# Designing a minibinder against a prokaryotic phospholipase A2

Our target is the prokaryotic phospholipase A2 from *Longimycelium tulufanense*.

Target sequence: MFSFRMRTAVAALIAAGSLTSLATVQAGAAPEAAPKATCNQNMELRQLVDCVLFQTTMDQFLNYAGGKSFEDKGLIWKTNLCTGVPSDGSYYNFSNACRRHDFGYWNYPTRLRDQSESTRKRVDDRFLADMKDSCTTSNNKPKCLDRAERYYSGVRQLGSLFFKPVRNPREINAANSPTARTLQEAYRQGRL

Starting binder: MFERLEKIVKKDPELYSLFQRVLSIFEKYYKEKGRSIDDLDPDDKFIFFDQFLKAVDFFLRRQ

Computed backbone of the complex, before any changes:
Amino acid sequence: MFSFRMRTAVAALIAAGSLTSLATVQAGAAPEAAPKATCNQNMELRQLVDCVLFQTTMDQFLNYAGGKSFEDKGLIWKTNLCTGVPSDGSYYNFSNACRRHDFGYWNYPTRLRDQSESTRKRVDDRFLADMKDSCTTSNNKPKCLDRAERYYSGVRQLGSLFFKPVRNPREINAANSPTARTLQEAYRQGRL
Amino acid sequence: MFERLEKIVKKDPELYSLFQRVLSIFEKYYKEKGRSIDDLDPDDKFIFFDQFLKAVDFFLRRQ
């Protein structure tokens, strides 16, 4: 008599671009009809963070990040890009996806006091969508998409360790620690 | 990779504790998929290393 094994797959329901309550934004619109939402200083803080993360194009996000916009609301624009790994390579460039993901991991726990797993999943799903979107210009789209899924899996498994409030965010250097840089160099040189 | 990384970090109790915690989470994930971390390809080992560096950066800088 043979035992049957049930394979339990982690349900990777990608709610990429989790729909927001802002009524006019629609996924799949033509060239840039979609997500022309303008985030502004008068929004409530959660509405503003949600706008910046979920309701802007990547170009709009980068404009806000470059200007360190909404200073009176105290948004945190720190980024380590894709921390311990190359942000880009010969077939991918996740630098901007990593910038927006860092924005989520800084602002939801610290500014909004929201470290819930549901919020973290929404942020991670946006990260996956941003990485996949960047793959549309890749010279090797299947490999780019596979790498995006691997990065997503990493943050899904381990990101809860970092999705936490920081007491003095203005006093923290965004650059990788000297220890992290030493380990990264050892890896690049094949010593790990 | 894991043995060489462990040897580097084991002299620092905080880094070693963090390494063990991150490795345990990673092992559980692959065990649930019927795989061993010893059989990971270089890309999966690279992802582990990335996540461990994020943890190092977080705990050494944000505490």
């Amino acid at each position: 008599m043979f035992s049957f094994r049930m394979r339990t797959a982690v349900a990777a329901l990608i709610a990429a671009g989790s729909l927001t309550s802002l009524a006019t934004v629609q996924a799949g619109a033509a060239p840039e009809a979609a997500p022309k939402a303008t985030c502004n200083q008068n929004m409530e803080l959660r509405q503003l963070v949600d706008c910046v993360l979920f309701q802007t194009t990547m170009d709009q996000f980068l404009n806000y990040a470059g200007g360190k916009s909404f200073e009176d609301k105290g948004l945190i624009w720190k980024t380590n890009l894709c921390t311990g790994v190359p942000s880009d390579g010969s077939y991918y460039n996740f630098s901007n996806a990593c910038r927006r993901h860092d924005f989520g991991y800084w602002n939801y726990p610290t500014r909004l006091r929201d470290q819930s797993e549901s919020t973290r999943k929404r942020v991670d799903d946006r990260f996956l969508a941003d990485m996949k979107d960047s793959c549309t210009t890749s010279n090797n789209k299947p490999k780019c998409l596979d790498r995006a899924e691997r990065y997503y899996s990493g943050v899904r498994q381990l990101g809860s360790l970092f999705f936490k409030p920081v007491r003095n965010p203005r006093e923290i250097n965004a650059a990788n620690s000297p220890t992290a840089r030493t380990l990264q160099e050892a890896y690049r040189q094949g010593r790990l | 990779m894991f043995e060489r990384l462990e040897k580097i970090v084991k002299k620092d109790p905080e880094l070693y504790s963090l390494f063990q915690r991150v490795l345990s989470i990673f092992e559980k994930y692959y065990k649930e998929k019927g795989r061993s971390i010893d059989d990971l390809d270089p890309d999966d080992k690279f992802i582990f290393f990335d996540q461990f560096l994020k943890a190092v950066d977080f705990f050494l800088r944000r505490q």

Every structure and binding change we discuss is a computed prediction, not a measurement.

## The binder's two ends

We begin with K54S/R61D/R62W, which probably binds more loosely than the starting design. In that parent, K54 rests on target T83 and F162, R61 hydrogen-bonds to the backbone of target A175, and R62 lies against target V166. Losing three positive charges may matter, but the variant cannot be placed reliably, so we keep the parent.

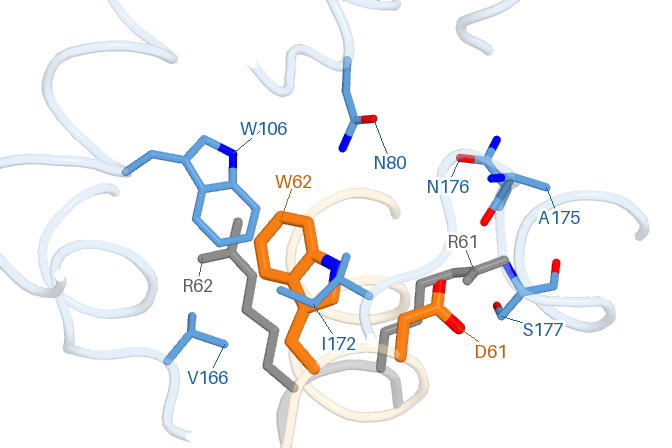
R61D and R62W near target V166, A175 and S177, with old side chains gray, new ones orange and target residues blue. Only one of the repeated predictions is pictured each time, with dashes for its possible hydrogen bonds; the text counts only contacts that most of the models share.

R4M/L15M/V56I is probably a worse binder. The parent's R4 hydrogen-bonds to the backbone of target R191 and L192, which a methionine side chain cannot do, while binder positions 15 and 56 lie near target T179. The new pose is uncertain, so the lost bonds are only a plausible cause.

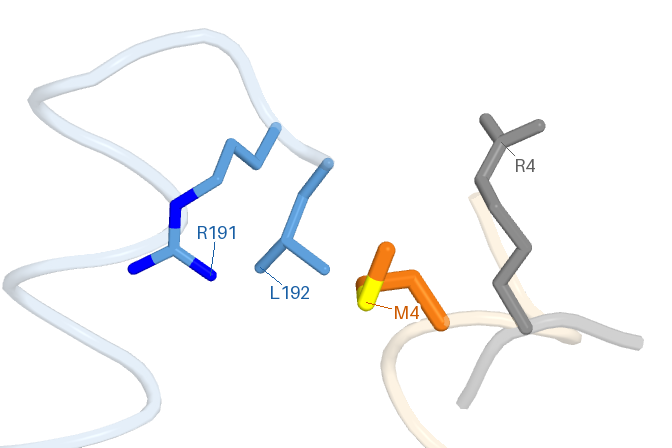
R4M beside target R191 and L192.

In this binder, F49L/F52H is expected to reduce binding sharply. The parent's F49 sits against target L183, Q184, Y187 and L192, and F52 grazes target L183. No dependable pose emerges, but a smaller side chain and a more polar one presumably cover this greasy surface poorly.

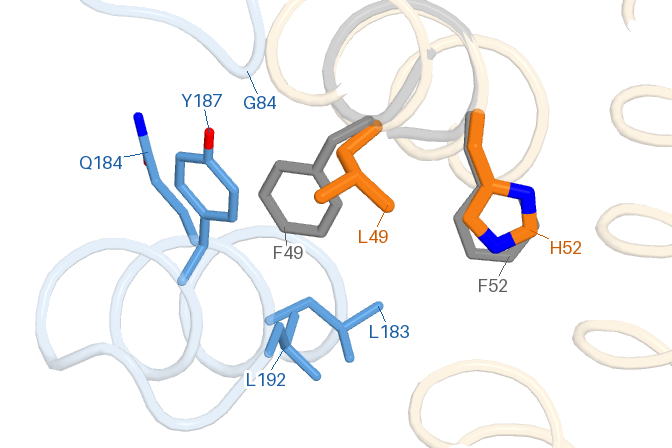
F49L and F52H, laid onto the parent's pose, near target L183, Y187 and L192.

L5I, compared with the parent, is predicted to enhance affinity. Leucine touches target L192, and isoleucine reaches target L183 as well. Binder I8 and V9 also gain contacts along that target helix, although a few are lost elsewhere. Better nonpolar packing is the likely explanation, and this design becomes the parent.

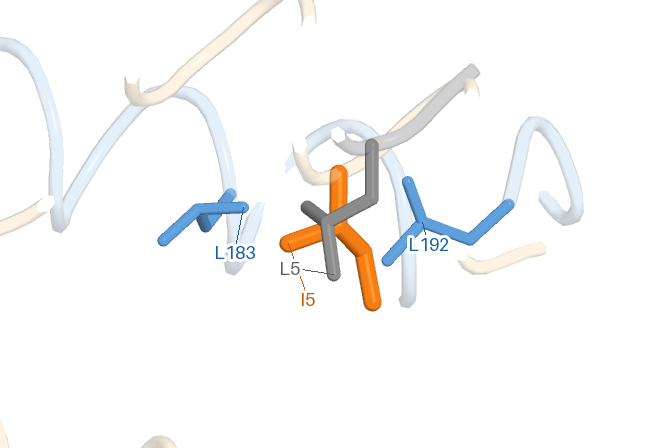
L5I beside target L183 and L192.

## The third helix and the loops it faces

The prediction classes L15I/D50N/R61L as affinity-enhancing. Binder I15 stays on target T179, and N50, like the aspartate before it, makes only glancing contact. Where R61 touched target W106, leucine also meets target K78, I172 and N173. That broader fit may help, though we cannot separate the three substitutions. All are carried forward.

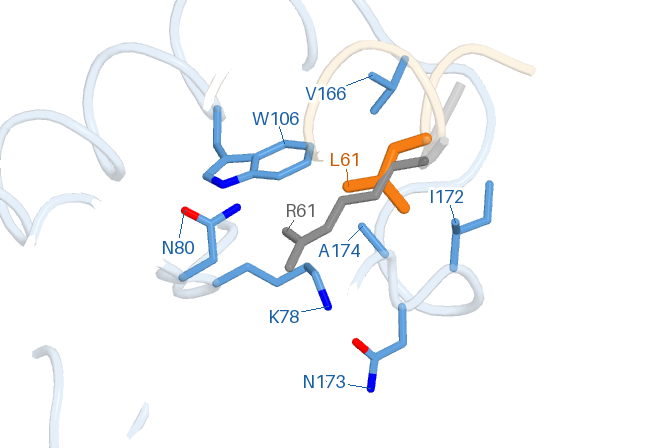
R61L among target K78, W106, I172 and N173.

Next comes D43G/D44G/L61M, probably far looser than its parent. Binder D43 forms a salt bridge with target R147, and D44 with target R147 and R150. Glycines remove those charges and may destabilize the helix, while methionine replaces the well-surrounded L61. With no trustworthy pose, this remains an inference.

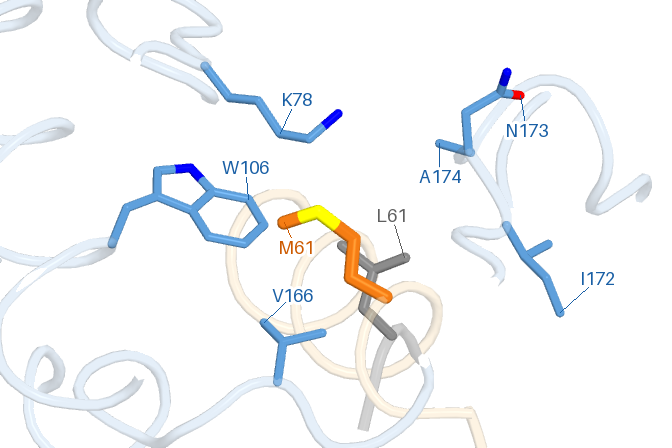
L61M near target K78, W106, I172 and N173.

L53M/F58W is probably a neutral change. Binder M53 keeps target L183 and trades target L81 for G84 and Q184. Binder W58, despite its larger ring, keeps target F162 but loses Y105 and W106. The extra bulk brings no evident benefit, and the parent stays.

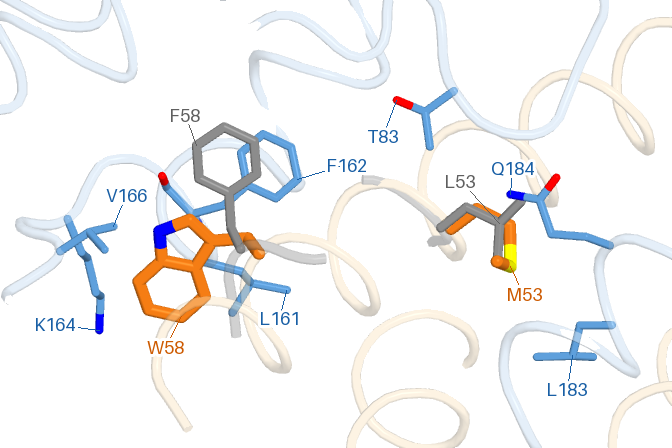
F58W and L53M with target F162, V166, L183 and Q184.

I47V/F58Y should also leave predicted binding about where it is. The smaller binder V47 still reaches target R150 and Y151, while Y58 keeps target Y105 and F162 but leaves W106. These conservative substitutions seem tolerated, and neither is kept.

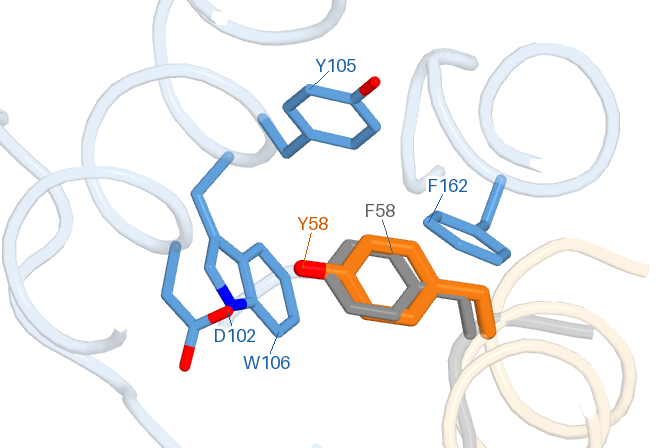
F58Y near target Y105, W106 and F162.

I5V/F58R/L61D is predicted to reduce affinity greatly. Binder V5 keeps its partners, and R58 adds hydrogen bonds to the backbone of target Y105 and F162. Binder D61 forms a salt bridge with target K78 but gives up target I172 and N173. The contacts do not readily explain so large a drop, though placing a carboxylate against target W106 and V166 could be costly.

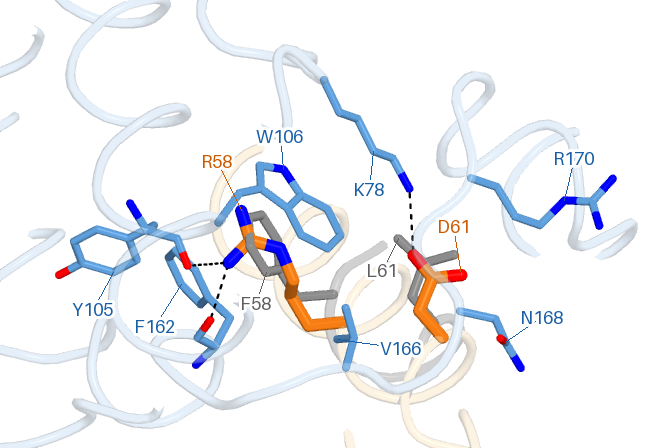
L61D and F58R among target K78, Y105, W106, F162 and V166.

## The arginine patch and the loop around V166

D44V/R62D falls in the affinity-reducing class of predictions. Valine still touches target R150 but cannot form the salt bridges of binder D44. The parent's R62 hydrogen-bonds to the backbone of target F162, K164 and P165, whereas aspartate only brushes P165. Either loss could be responsible.

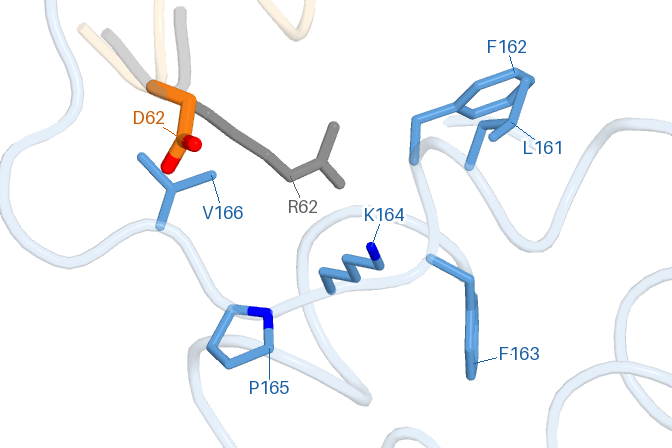
R62D beside target F162, K164 and P165.

D44Y/R62F is probably much looser than the parent. The same positions now carry aromatic rings, and the variant finds no reliable pose. Neither ring supplies a charge for the target arginines, and phenylalanine cannot hydrogen-bond to the target loop, so both sites may need their polar interactions.

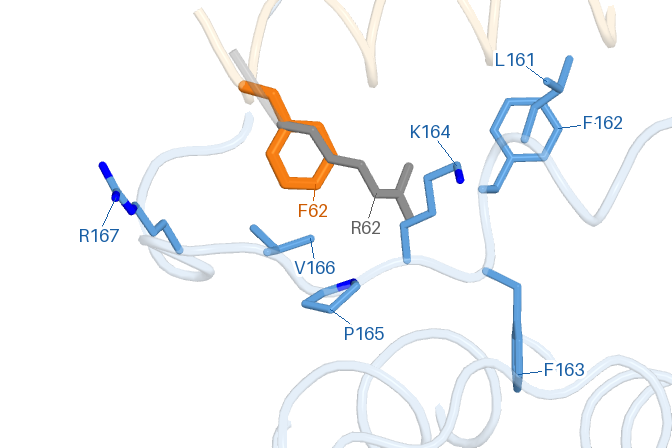
R62F near target F162, K164, P165 and V166.

M1F/R62N is probably a better binder. Binder F1 lies on target L192, as methionine did. Binder N62 hydrogen-bonds to the backbone of target P165 and R167, suggesting that this loop accepts an uncharged donor. Elsewhere, binder D43 gains a hydrogen bond to target Y92. We cannot assign the credit, and both substitutions enter the parent.

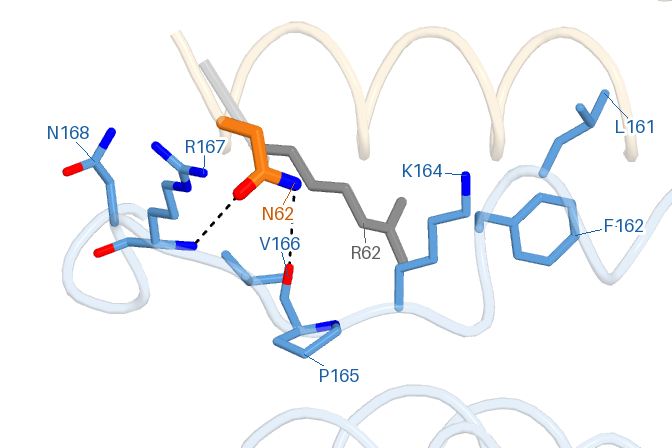
R62N beside target P165, V166 and R167.

F58R alone is not expected to alter binding appreciably. In this parent, F58 touches target F162, K164 and V166. Arginine instead lies along target W106 and F162 and hydrogen-bonds to the F162 backbone. The exchange seems roughly even, so the parent stands.

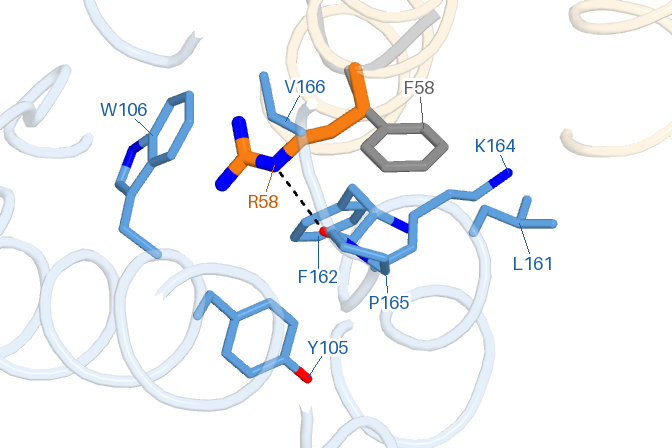
F58R near target W106, F162, K164 and V166.

V9A/D41N/L60A is predicted to weaken affinity severely. Binder A9 loses valine's contact with target L183 and only skims T179. Binder N41 loses the salt bridges to target R147 and R150, and A60 no longer reaches target S177. With three separate sites weakened, we cannot single one out.

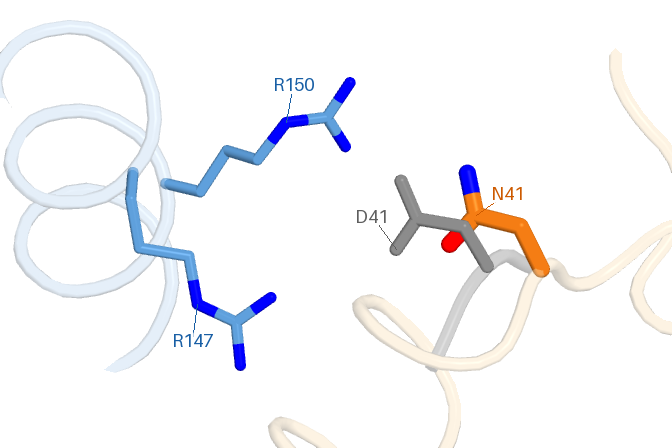
D41N beside target R147 and R150.

## Along the target's central helix

We can class D43E/Q51A/F58R as a predicted gain in affinity. Binder E43 retains the salt bridge to target R147 and the hydrogen bond to target Y92. The small A51 stays on target L158, and binder A55 now reaches target L161, perhaps reflecting a closer fit. Binder R58 again bonds to the target F162 backbone. Since F58R alone looks neutral, the gain probably needs at least one of its companions. All three go forward.

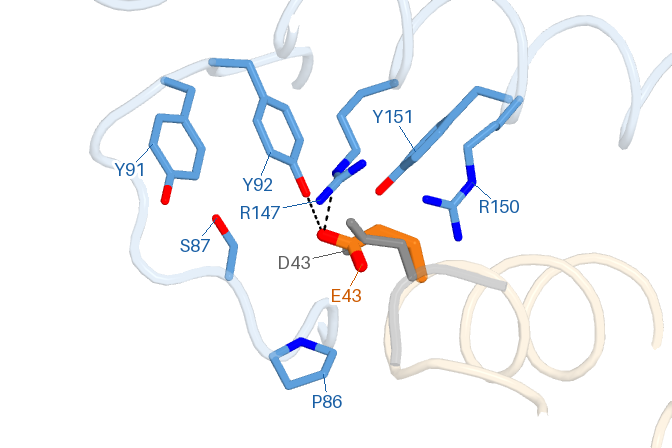
D43E near target Y91, Y92 and R147.

V22A/L53M is probably tighter than its parent. Binder A22 makes only light contact with target L158 and L161. Binder M53 keeps leucine's partners, target L183 and Q184, and adds target L81 and A180. The flexible side chain may fill this space better, but L53M looked neutral alongside F58W, so context or V22A may matter. We keep both.

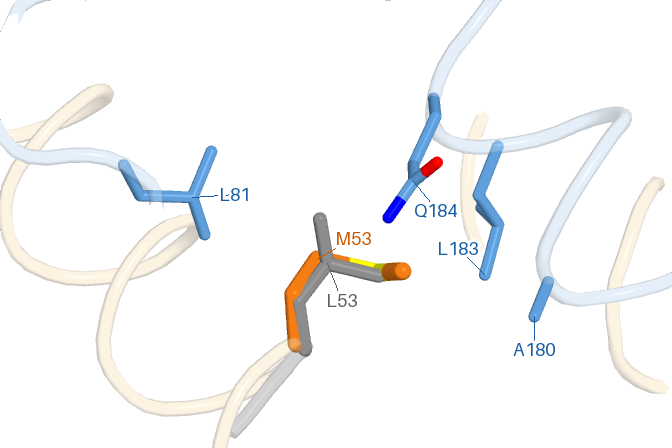
L53M among target L81, A180, L183 and Q184.

## What the predictions favor

That last design is the best overall, with predicted binding far better than at the start and a confidently modelled interface.

Its sequence: FFERIEKIVKKDPEIYSLFQRALSIFEKYYKEKGRSIDDLDPEDKFIFFNAFMKAVDRFLLNQ

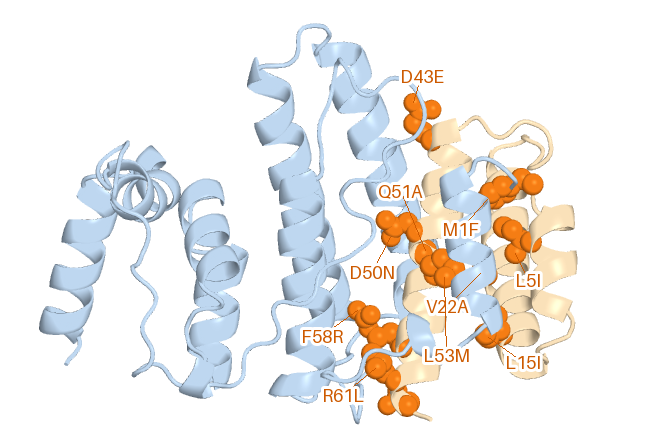
The final complex, with the target pale blue, the binder pale orange and side chains that differ from the start as orange spheres.

The predictions favor nonpolar coverage of the target's C-terminal region, from T179 through L183 to Y187 and L192. Binder I5, I8, V9, F49, F52 and M53 provide it, with R4 hydrogen-bonding to the target backbone alongside. Only L5I is shown to help on its own; most other preferences are inferred from combined substitutions.

Against target R147 and R150, they favor acids at binder positions 41, 43 and 44. Nearby, target L158 and L161 take nonpolar contacts from binder I25, F26 and the small A51 and A55.

At the binder's C-terminus, they favor leucine at 61, against target W106 and V166, and a hydrogen-bond donor such as asparagine at 62. Position 58 is permissive, accepting aromatic rings or arginine.

What should we avoid? Designs fare worse in the predictions when they strip the acidic cluster, trim the nonpolar side chains at 9 or 49, place aspartate at 61, or put aspartate or an aromatic ring at 62.